# Mutating a minibinder against a bacterial alpha/beta hydrolase fold protein

The target was an alpha/beta hydrolase fold domain-containing protein from Enterococcaceae, possibly a single domain of it. Its site spanned helices, strands and loops, mixing aliphatic and aromatic side chains with polar groups.

Target sequence: MFCLHGGNSAGAQIAAQFVATQTKSTYLSEFNLGQILDPEQIKGAVLYCGLYDLKEVLGQKSDDRFTKFFVNTVGWSLTGQKNWQDSQAIKQASVVDYITDKFPPTFVTDGNSYSFQEQGLTLVDRLKELNVPVTSLFFNDSDKEVTHKYQFHFTDPLAQKCYDMTKEFTASLF

Starting minibinder, 63 residues: MNVIIPGIDFDSEEEKEKYLKKLGLKPYSDKEAVEAFRKFAKKVTPKNYEKISHAFEIAEPLN

Folding the sequences together gives this model.
């Protein structure tokens, strides 16, 4: 049974939000925090297995009925509202609505099983609409099961592929 | 020049630095920028910050 972890998935979500705040001043103002980096200083983003359209997370099918209940319970407890899906906190955390053409070149990946694949694909589509360079690695057309956090199973050839693509992507930024 | 490398799940900051080094990267040397990013993380996820503090980083070229 999988639970939603605040590990790399939450880390990717937070990093995407931060980058969006530094590249869109009206979004930054919602957090009552100052500008820290110029957009030109942010050369890239590497986003593994993140959540970027939180307002849609409950619409996803779950392989585990307990996971679906858990996500709803967490949403209610974070916002203090039964209708937490419409809350300002969830809207604010749905970073896909706040990225601009100032967002840096981005690498995005996720597995196809027990994953947030659709969240990553939605982010890729939004970046393409904005003409922001995006490199992606997804397995939505594969019969092979590729789990969430596959890139950390270091003996797996797909983890090596993710590492190699990440290395090439980051090298291209400099 | 800066690279944001988030979403890496490590047991420690040491393991995170090893992975970055393999990529030719190191944690960003600008302490004010690093602290500002960490303050942002604490603001948006105060209850889970400690669980995820190893899952994000801001990085720069090793050389």
């Amino acid at each position: 049974m999988f639970c939603l972890h605040g590990g790399n998935s939450a880390g990717a979500q937070i990093a995407a939000q931060f980058v969006a705040t530094q590249t869109k001043s009206t979004y930054l103002s919602e957090f009552n925090l100052g500008q820290i980096l110029d957009p030109e200083q942010i050369k890239g983003a590497v986003l593994y297995c993140g959540l970027y359209d939180l307002k849609e997370v409950l619409g996803q099918k779950s392989d585990d009925r307990f996971t679906k209940f858990f996500v709803n319970t967490v949403g209610w407890s974070l916002t203090g509202q039964k209708n937490w899906q419409d809350s300002q906190a969830i809207k604010q955390a749905s970073v896909v609505d706040y990225i601009t053409d100032k967002f840096p070149p981005t690498f995005v990946t996720d597995g196809n099983s027990y994953s947030f694949q659709e969240q990553g694909l939605t982010l890729v589509d939004r970046l393409k609409e904005l003409n922001v360079p995006v490199t992606s690695l997804f397995f939505n057309d594969s019969d092979k099961e590729v789990t969430h956090k596959y890139q950390f199973h270091f003996t797996d050839p797909l983890a090596q592929k993710c590492y190699d693509m990440t290395k090439e992507f980051t090298a291209s930024l400099f | 020049m800066n690279v944001i490398i988030p979403g890496i799940d490590f047991d420690s900051e040491e393991e995170k630095e090893k992975y970055l080094k393999k990529l030719g990267l190191k944690p960003y040397s600008d302490k004010e920028a690093v602290e500002a990013f960490r303050k942002f993380a604490k603001k948006v996820t105060p209850k889970n910050y400690e669980k995820i503090s190893h899952a994000f980083e801001i990085a720069e070229p090793l050389n």

All structures were computed, and every effect on binding was judged from a predicted interface rather than measured. Each mutant of the binder was made from, and compared with, the best design so far, called the reference.

## 1. Positions 3 and 55

The first mutant had aspartate in place of Val3, a strand residue without a stable target contact, and serine in place of Ala55, a loop residue grazing target Gly7, Asn8 and Gly11. Predicted affinity fell far below the reference. The mutant could not be placed reliably on the target, leaving no contacts to explain the loss.

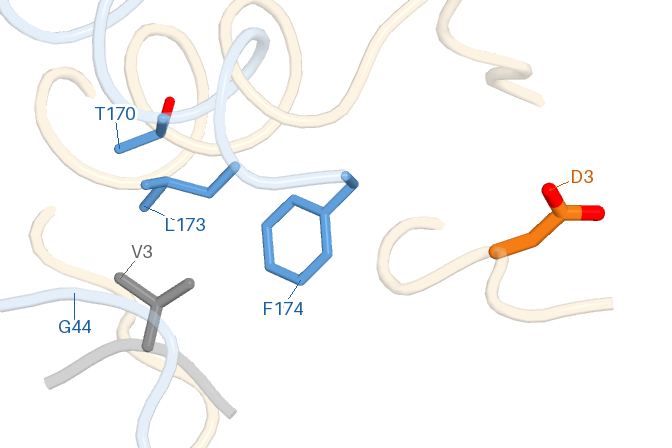
Aspartate in place of Val3, overlaid on the earlier pose near target Thr170, Leu173 and Phe174, with the old side chain gray, the new one orange and target residues blue. In every panel, a dashed line is a polar contact in that particular model; the text follows the consensus of the predictions, so the two can differ.

## 2. Positions 25 and 61

Phenylalanine in place of Leu25 and isoleucine in place of Pro61 altered strand residues that rested on target Thr170 and Phe174, respectively. Introduced into the reference, they produced a large loss in predicted binding. No dependable pose emerged. Both replacements were hydrophobic, so shape may have mattered more than greasiness.

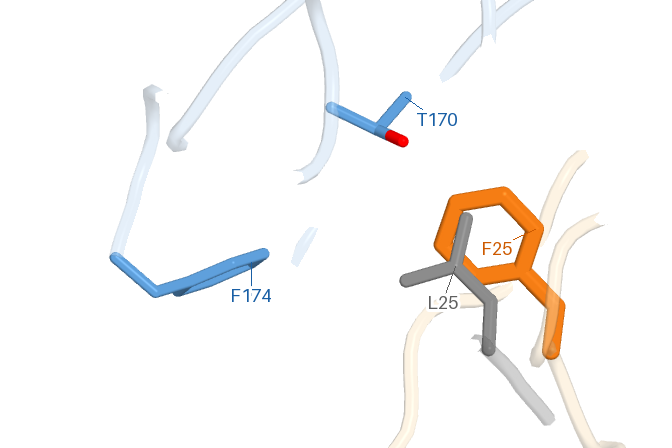
Phenylalanine in place of Leu25, beside target Thr170 and Phe174.

## 3. Positions 9 and 19

Asparagine went in place of Asp9, a loop residue against target Asn8, and isoleucine in place of Tyr19, which hydrogen-bonded from the first helix to target Tyr48. For predicted binding, the pair was about neutral, and it was not kept. In a shifted pose, Asn9 hydrogen-bonded to the backbone of target Gly11, Ala12 and Tyr48, while Ile19 met target Phe152 and Phe154. These gains may have offset the lost tyrosine bond.

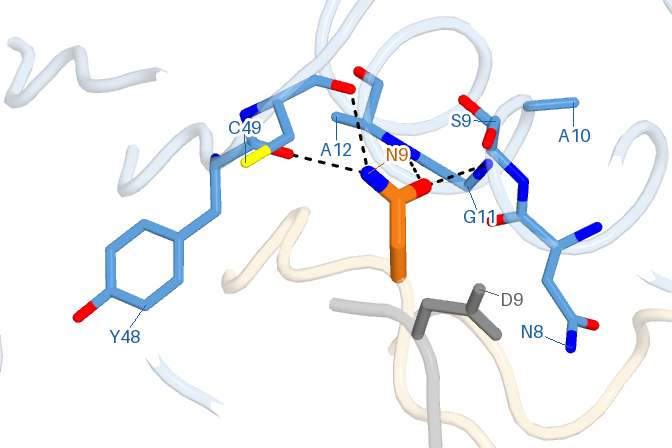
Asparagine in place of Asp9, with the old binder overlaid on the new pose, near target Asn8, Ser9, Gly11, Ala12 and Tyr48.

## 4. Positions 22 and 61

This mutant carried aspartate in place of Lys22, whose side chain and backbone engaged target Tyr163 from the first helix, and glutamate in place of Pro61, the partner of target Phe174. Modelled affinity diminished versus the reference. The binder shifted, and neither acid held a lasting contact, plausibly because carboxylates pair poorly with aromatic faces.

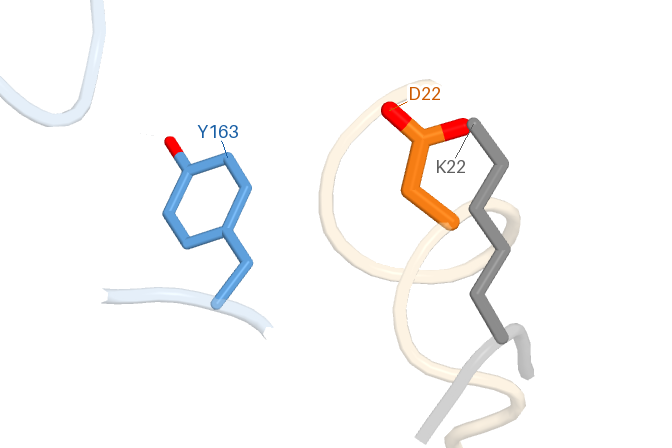
Aspartate in place of Lys22, with target Tyr163.

## 5. Positions 3 and 45

Aspartate in place of Val3, which lacked a steady partner, now came with asparagine in place of Thr45, a loop residue lying on target Ile14. Together they produced a gain in predicted binding, and this mutant became the reference. The pose moved, Asn45 hydrogen-bonded to the backbone of target Ser77, Leu78 and Gly80, and binder Lys47 reached target Trp76. An amide suits exposed backbone, and Asp3 remained unengaged, so Asn45 seemed the likelier contributor, though it was not tested alone.

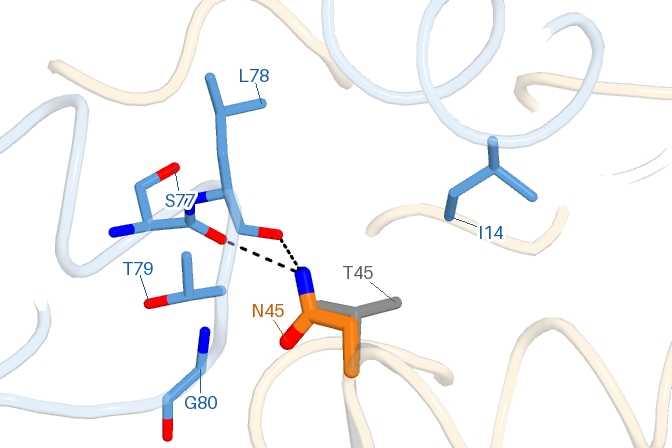
Asparagine in place of Thr45, with target Ile14 and Ser77 through Gly80.

## 6. Positions 6 and 45

Tyrosine went in place of Pro6, a first-strand residue brushing target Asn8, and threonine in place of Asn45, which bonded to the backbone around target Leu78. The combination was predicted to be detrimental. Tyr6 lay against target Ser77, while Thr45 regained target Ile14 but kept only the Ser77 hydrogen bond. A looser hold on that backbone may have contributed, as may the tyrosine's bulk.

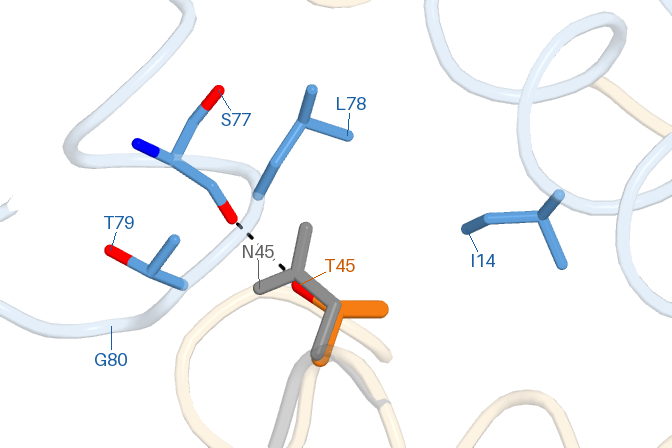
Threonine in place of Asn45, with target Ile14 and Ser77 through Gly80.

## 7. Positions 25 and 44

Next came arginine in place of Leu25, which contacted target Thr170, and asparagine in place of Val44, which met target Phe31 from the second helix. Computed affinity dropped sharply from the reference. There was no trustworthy pose to inspect, but burying polar groups where nonpolar ones had packed would probably be costly.

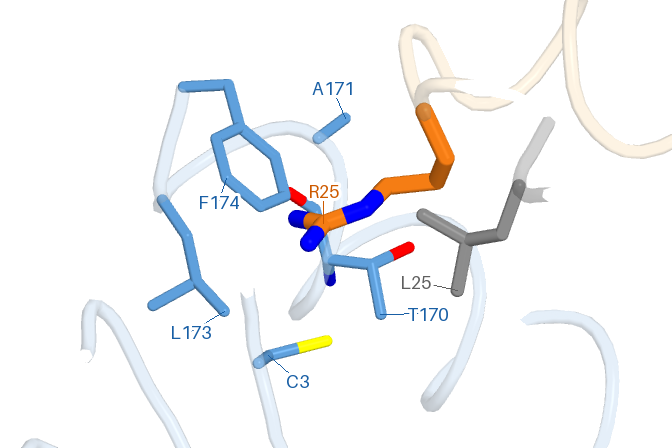
Arginine in place of Leu25, overlaid on the earlier pose near target Thr170, Leu173 and Phe174.

## 8. Positions 6 and 9

Arginine went in place of Pro6, which skimmed target Asn8, and glutamate in place of Asp9, which hydrogen-bonded to that asparagine and touched target Lys149 and Phe152. In the reference, they produced a loss in predicted binding. Arg6 gained no real contact, and Glu9 lost the hydrogen bond and the lysine. With the charge at position 9 preserved, the extra length may have been the difficulty there.

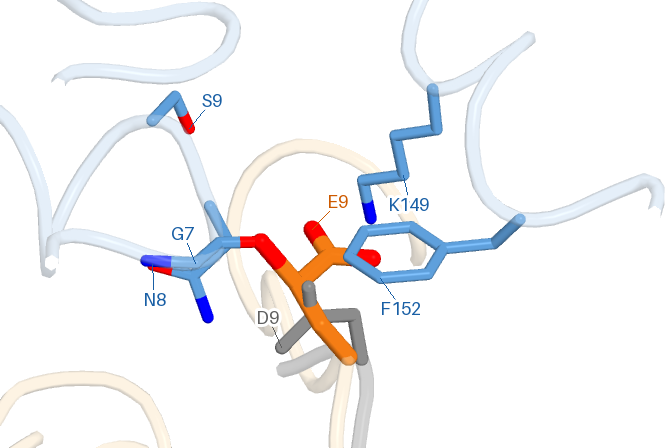
Glutamate in place of Asp9, among target Gly7, Asn8, Lys149 and Phe152.

## 9. Positions 55 and 58

This mutant had lysine in place of Ala55, backbone-paired with target Gly7, and valine in place of Ile58, a strand residue against target Phe2 and Leu4. For modelled binding, the pair was detrimental. Both positions kept their partners, so local contacts did not explain it. Elsewhere, binder Asp9 let go of target Lys149, and binder Lys47 of target Trp76.

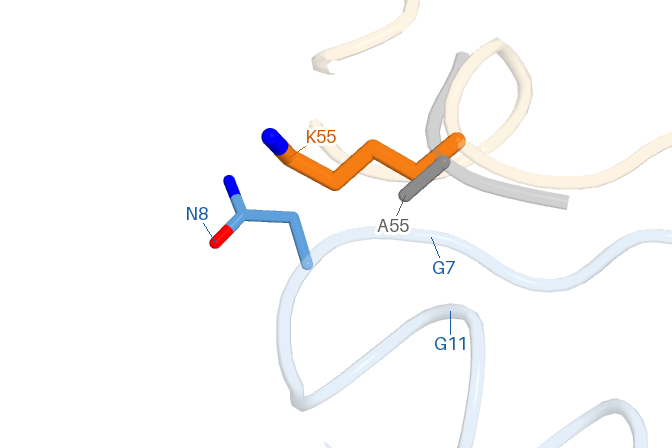
Lysine in place of Ala55, beside target Gly7, Asn8 and Gly11.

## 10. Positions 44 and 59

Glutamine went in place of Val44, the neighbour of target Phe31, and glutamate in place of Ala59, whose strand backbone paired with that of target Cys3. Predicted affinity was greatly diminished. In a displaced pose, Gln44 kept target Phe31 and hydrogen-bonded to target Gln17, but Glu59 merely grazed target Phe69. Losing the backbone pairing may have outweighed the new bond.

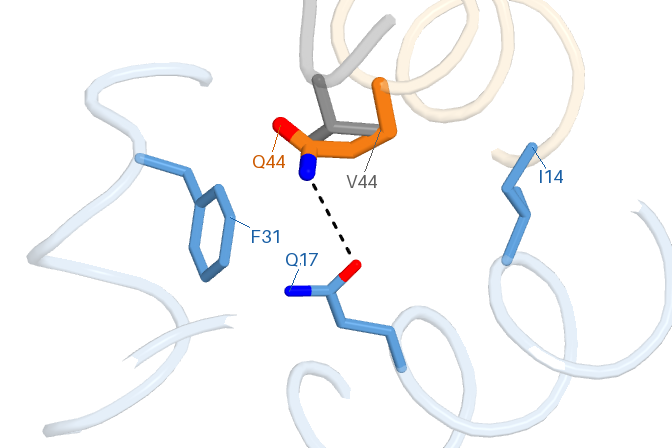
Glutamine in place of Val44, with target Ile14, Gln17 and Phe31.

## 11. Positions 6 and 43

Isoleucine in place of Pro6, still only brushing target Asn8, accompanied leucine in place of Lys43, a second-helix residue that touched target Phe31 and Leu33 and hydrogen-bonded to the former's backbone. They produced a large gain in predicted binding, giving a new reference.

The binder resettled, with Ile6 on target Val46, Leu43 on target Phe31, and its N-terminus against target Gln41, Lys43 and Phe174. Proline lacks a backbone NH and disrupts sheets, whereas beta-branched isoleucine favors them, so the first strand may have paired more readily with the target. Leucine also plausibly suited its aromatic neighbour, and the two contributions could not be separated.

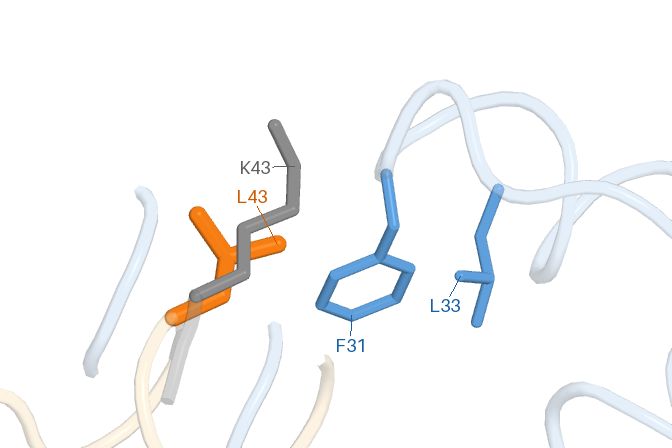
Leucine in place of binder Lys43, beside target Phe31 and Leu33.

## 12. Positions 2 and 47

Two loops changed, with aspartate in place of Asn2, which rested on target Lys43 and Phe174, and tryptophan in place of Lys47, now only glancing off target Trp76 and Ser77. The pair was predicted to be strongly detrimental. The pose shifted, Asp2 disengaged, and binder Met1 and Asp3 lost target Gln41, while Trp47 scarcely reached target Ser77. Release of the N-terminus seemed a likely cause.

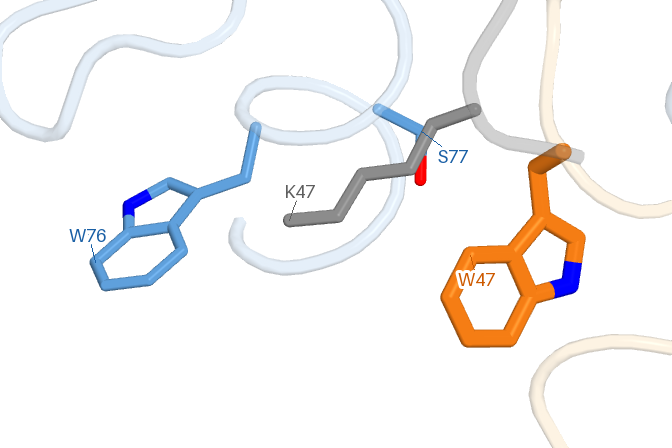
Tryptophan in place of Lys47, with target Trp76 and Ser77.

## 13. Positions 2 and 37

Glutamine went in place of Asn2, the partner of target Lys43 and Phe174, and valine in place of Phe37, which met target Phe18 from the second helix. Expected affinity ended far below the reference. Gln2 traded those contacts for a backbone hydrogen bond to target Gln41. Val37 still touched target Phe18, but presumably covered it less well than a ring, so either mutation could have been responsible.

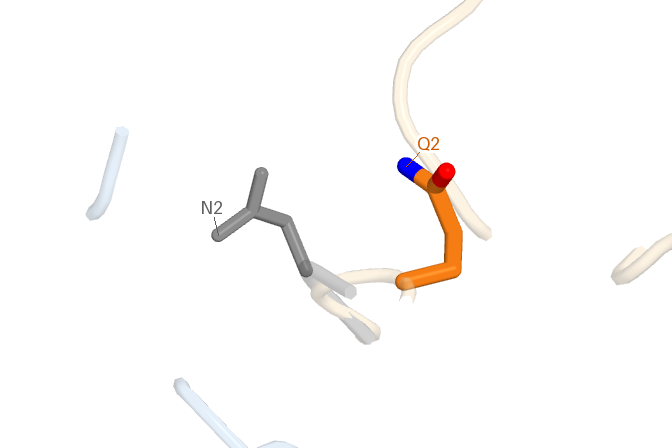
Glutamine in place of Asn2, with the old binder overlaid on the new pose and no target residue near enough to draw.

## 14. Positions 44 and 52

Here leucine stood in place of Val44, which contacted target Phe31, and valine in place of Ile52, a third-helix residue on target Ala10 and Ile14. They produced essentially no net change in predicted binding, and the reference stayed. Leu44 turned to target Ile14 and Gln17, while Val52 kept only target Ala10. This patch appeared to tolerate a redistribution of aliphatic bulk.

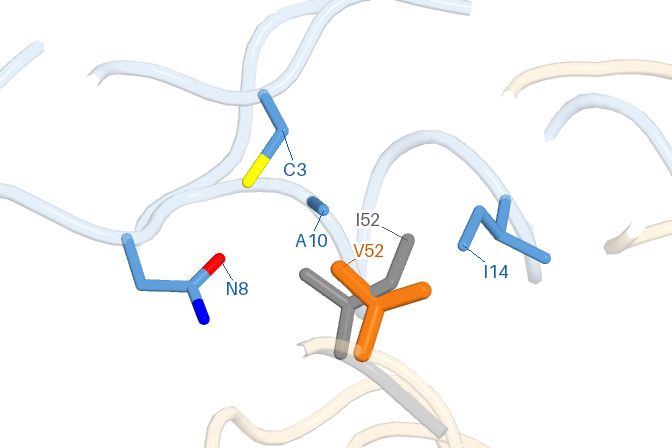
Valine in place of Ile52, near target Ala10 and Ile14.

## 15. Positions 6 and 9

Tryptophan went in place of Ile6, which sat on target Val46, and histidine in place of Asp9, which formed a salt bridge with target Lys149 and bonded to the backbone of target Ser9 and Gly11. For computed binding, this was highly detrimental. The binder moved, leaving Trp6 on target Ala10 and His9 on target Phe152, and N-terminal contacts were lost. The indole was probably too large for isoleucine's place, and histidine a poor substitute for a carboxylate.

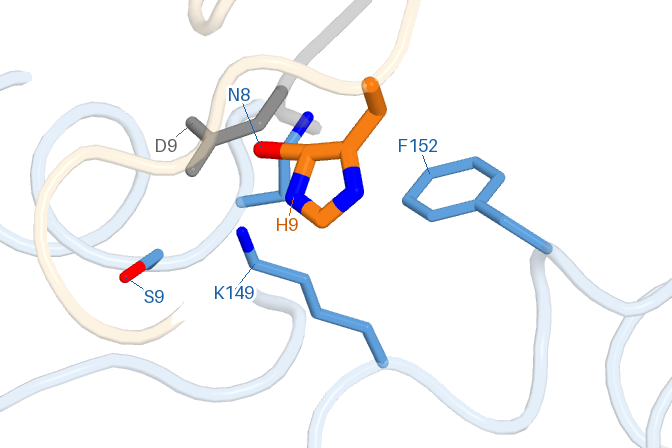
Histidine in place of Asp9, with the old binder overlaid on the new pose, near target Asn8, Ser9, Lys149 and Phe152.

## 16. Positions 10 and 41

This mutant had leucine in place of Phe10, a loop residue on target Phe152, and serine in place of Ala41, a second-helix residue on target Ile14. Predicted affinity declined steeply versus the reference. Both kept their partners, yet the pose changed and binder Met1 and Asn2 lost theirs. The contacts at the mutated positions offered no clear explanation.

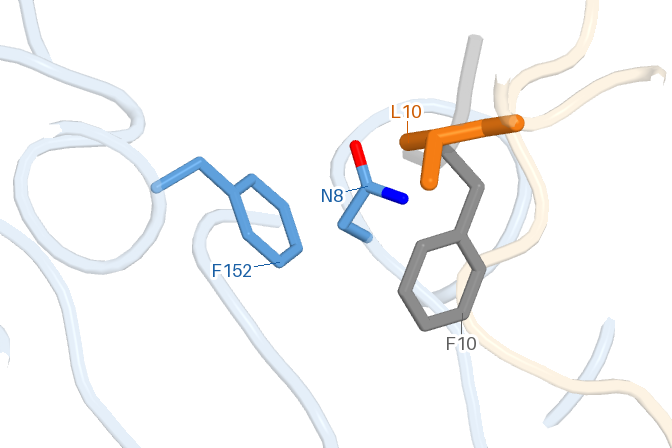
Leucine in place of Phe10, with target Asn8 and Phe152.

## 17. Positions 43 and 58

Tyrosine went in place of Leu43, which lay on target Phe31, and valine in place of Ile58, now against target Leu37. Introduced into the reference, they produced a loss in modelled binding. Tyr43 retained its partner, but Val58 held none, and binder Tyr28 lost its hydrogen bond to target Gln41. Valine here had also accompanied a decline in mutant 9, hinting that isoleucine fitted better.

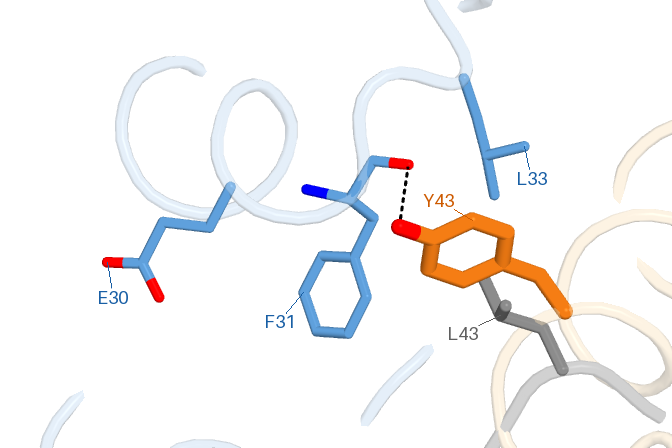
Tyrosine in place of Leu43, beside target Glu30, Phe31 and Leu33.

## 18. Positions 4 and 61

Leucine in place of Ile4, a strand residue nestled against target Thr170, Leu173 and Phe174, came with lysine in place of Pro61, also on target Phe174. The pair was predicted to be severely detrimental. No convincing pose was found, so one could only suspect the loss of beta branching or the charge beside a hydrophobic patch.

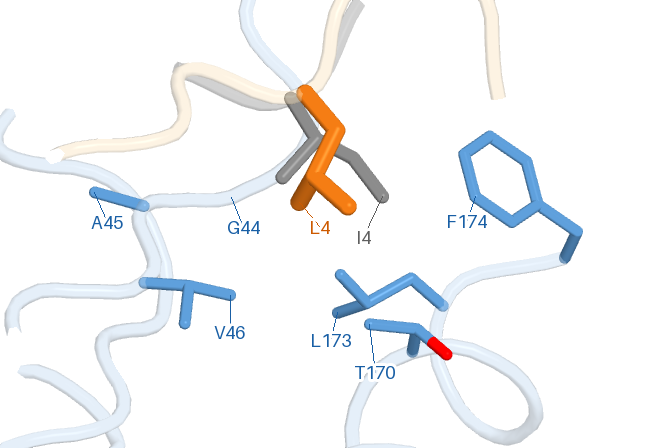
Leucine in place of Ile4, near target Val46, Thr170, Leu173 and Phe174.

## The design and its interface

The best design overall was mutant 11: MNDIIIGIDFDSEEEKEKYLKKLGLKPYSDKEAVEAFRKFAKLVNPKNYEKISHAFEIAEPLN

It carried aspartate in place of Val3, isoleucine in place of Pro6, leucine in place of Lys43 and asparagine in place of Thr45. Its interface was modelled confidently, and its predicted binding far exceeded that of the start. In this pose Asp3 hydrogen-bonded to target Gln41, whereas Asn45 was no longer among the steady contacts.

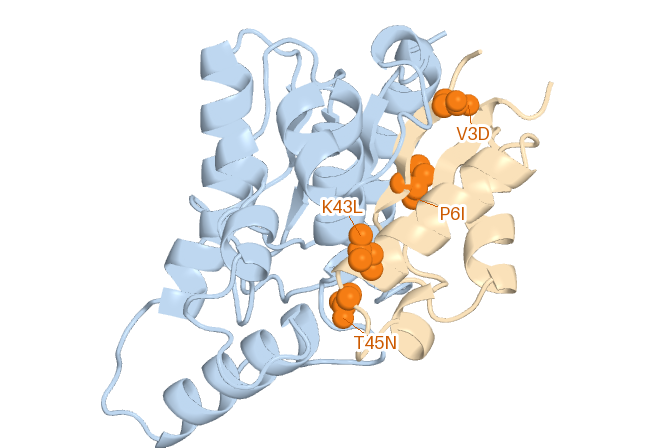
The final complex, with the target pale blue, the binder pale orange and side chains that differ from the start as orange spheres.

The predictions favored an N-terminal strand paired with the target, the backbones of binder Asp3, Ile5 and Gly7 bonding along target Gln41 to Tyr48. Isoleucines at binder positions 4 to 6 supplied hydrophobic packing, with Asn2 against target Lys43 and Phe174. Position 9 seemed to suit a short polar side chain, aspartate reaching both target Lys149 and nearby backbone.

Around that strand, they favored nonpolar cover: binder Ile8 and Phe10 on target Phe152; binder Tyr19, Leu23 and the Lys22 side chain on target Tyr163; and binder Phe37, Phe40, Leu43 and an aliphatic residue at 44 across target Ile14, Phe18 and Phe31. Binder Ile58 covered target Leu37, and binder Leu25 and Pro61 met target Phe174.

Because mutations came in pairs, the warnings remained inferences. The predictions went against mutants with aromatics or arginine at binder position 6, glutamate or histidine at 9, amides at 44, valine at 37 or 58, or any tested replacement of Asn2, Leu25 or Pro61.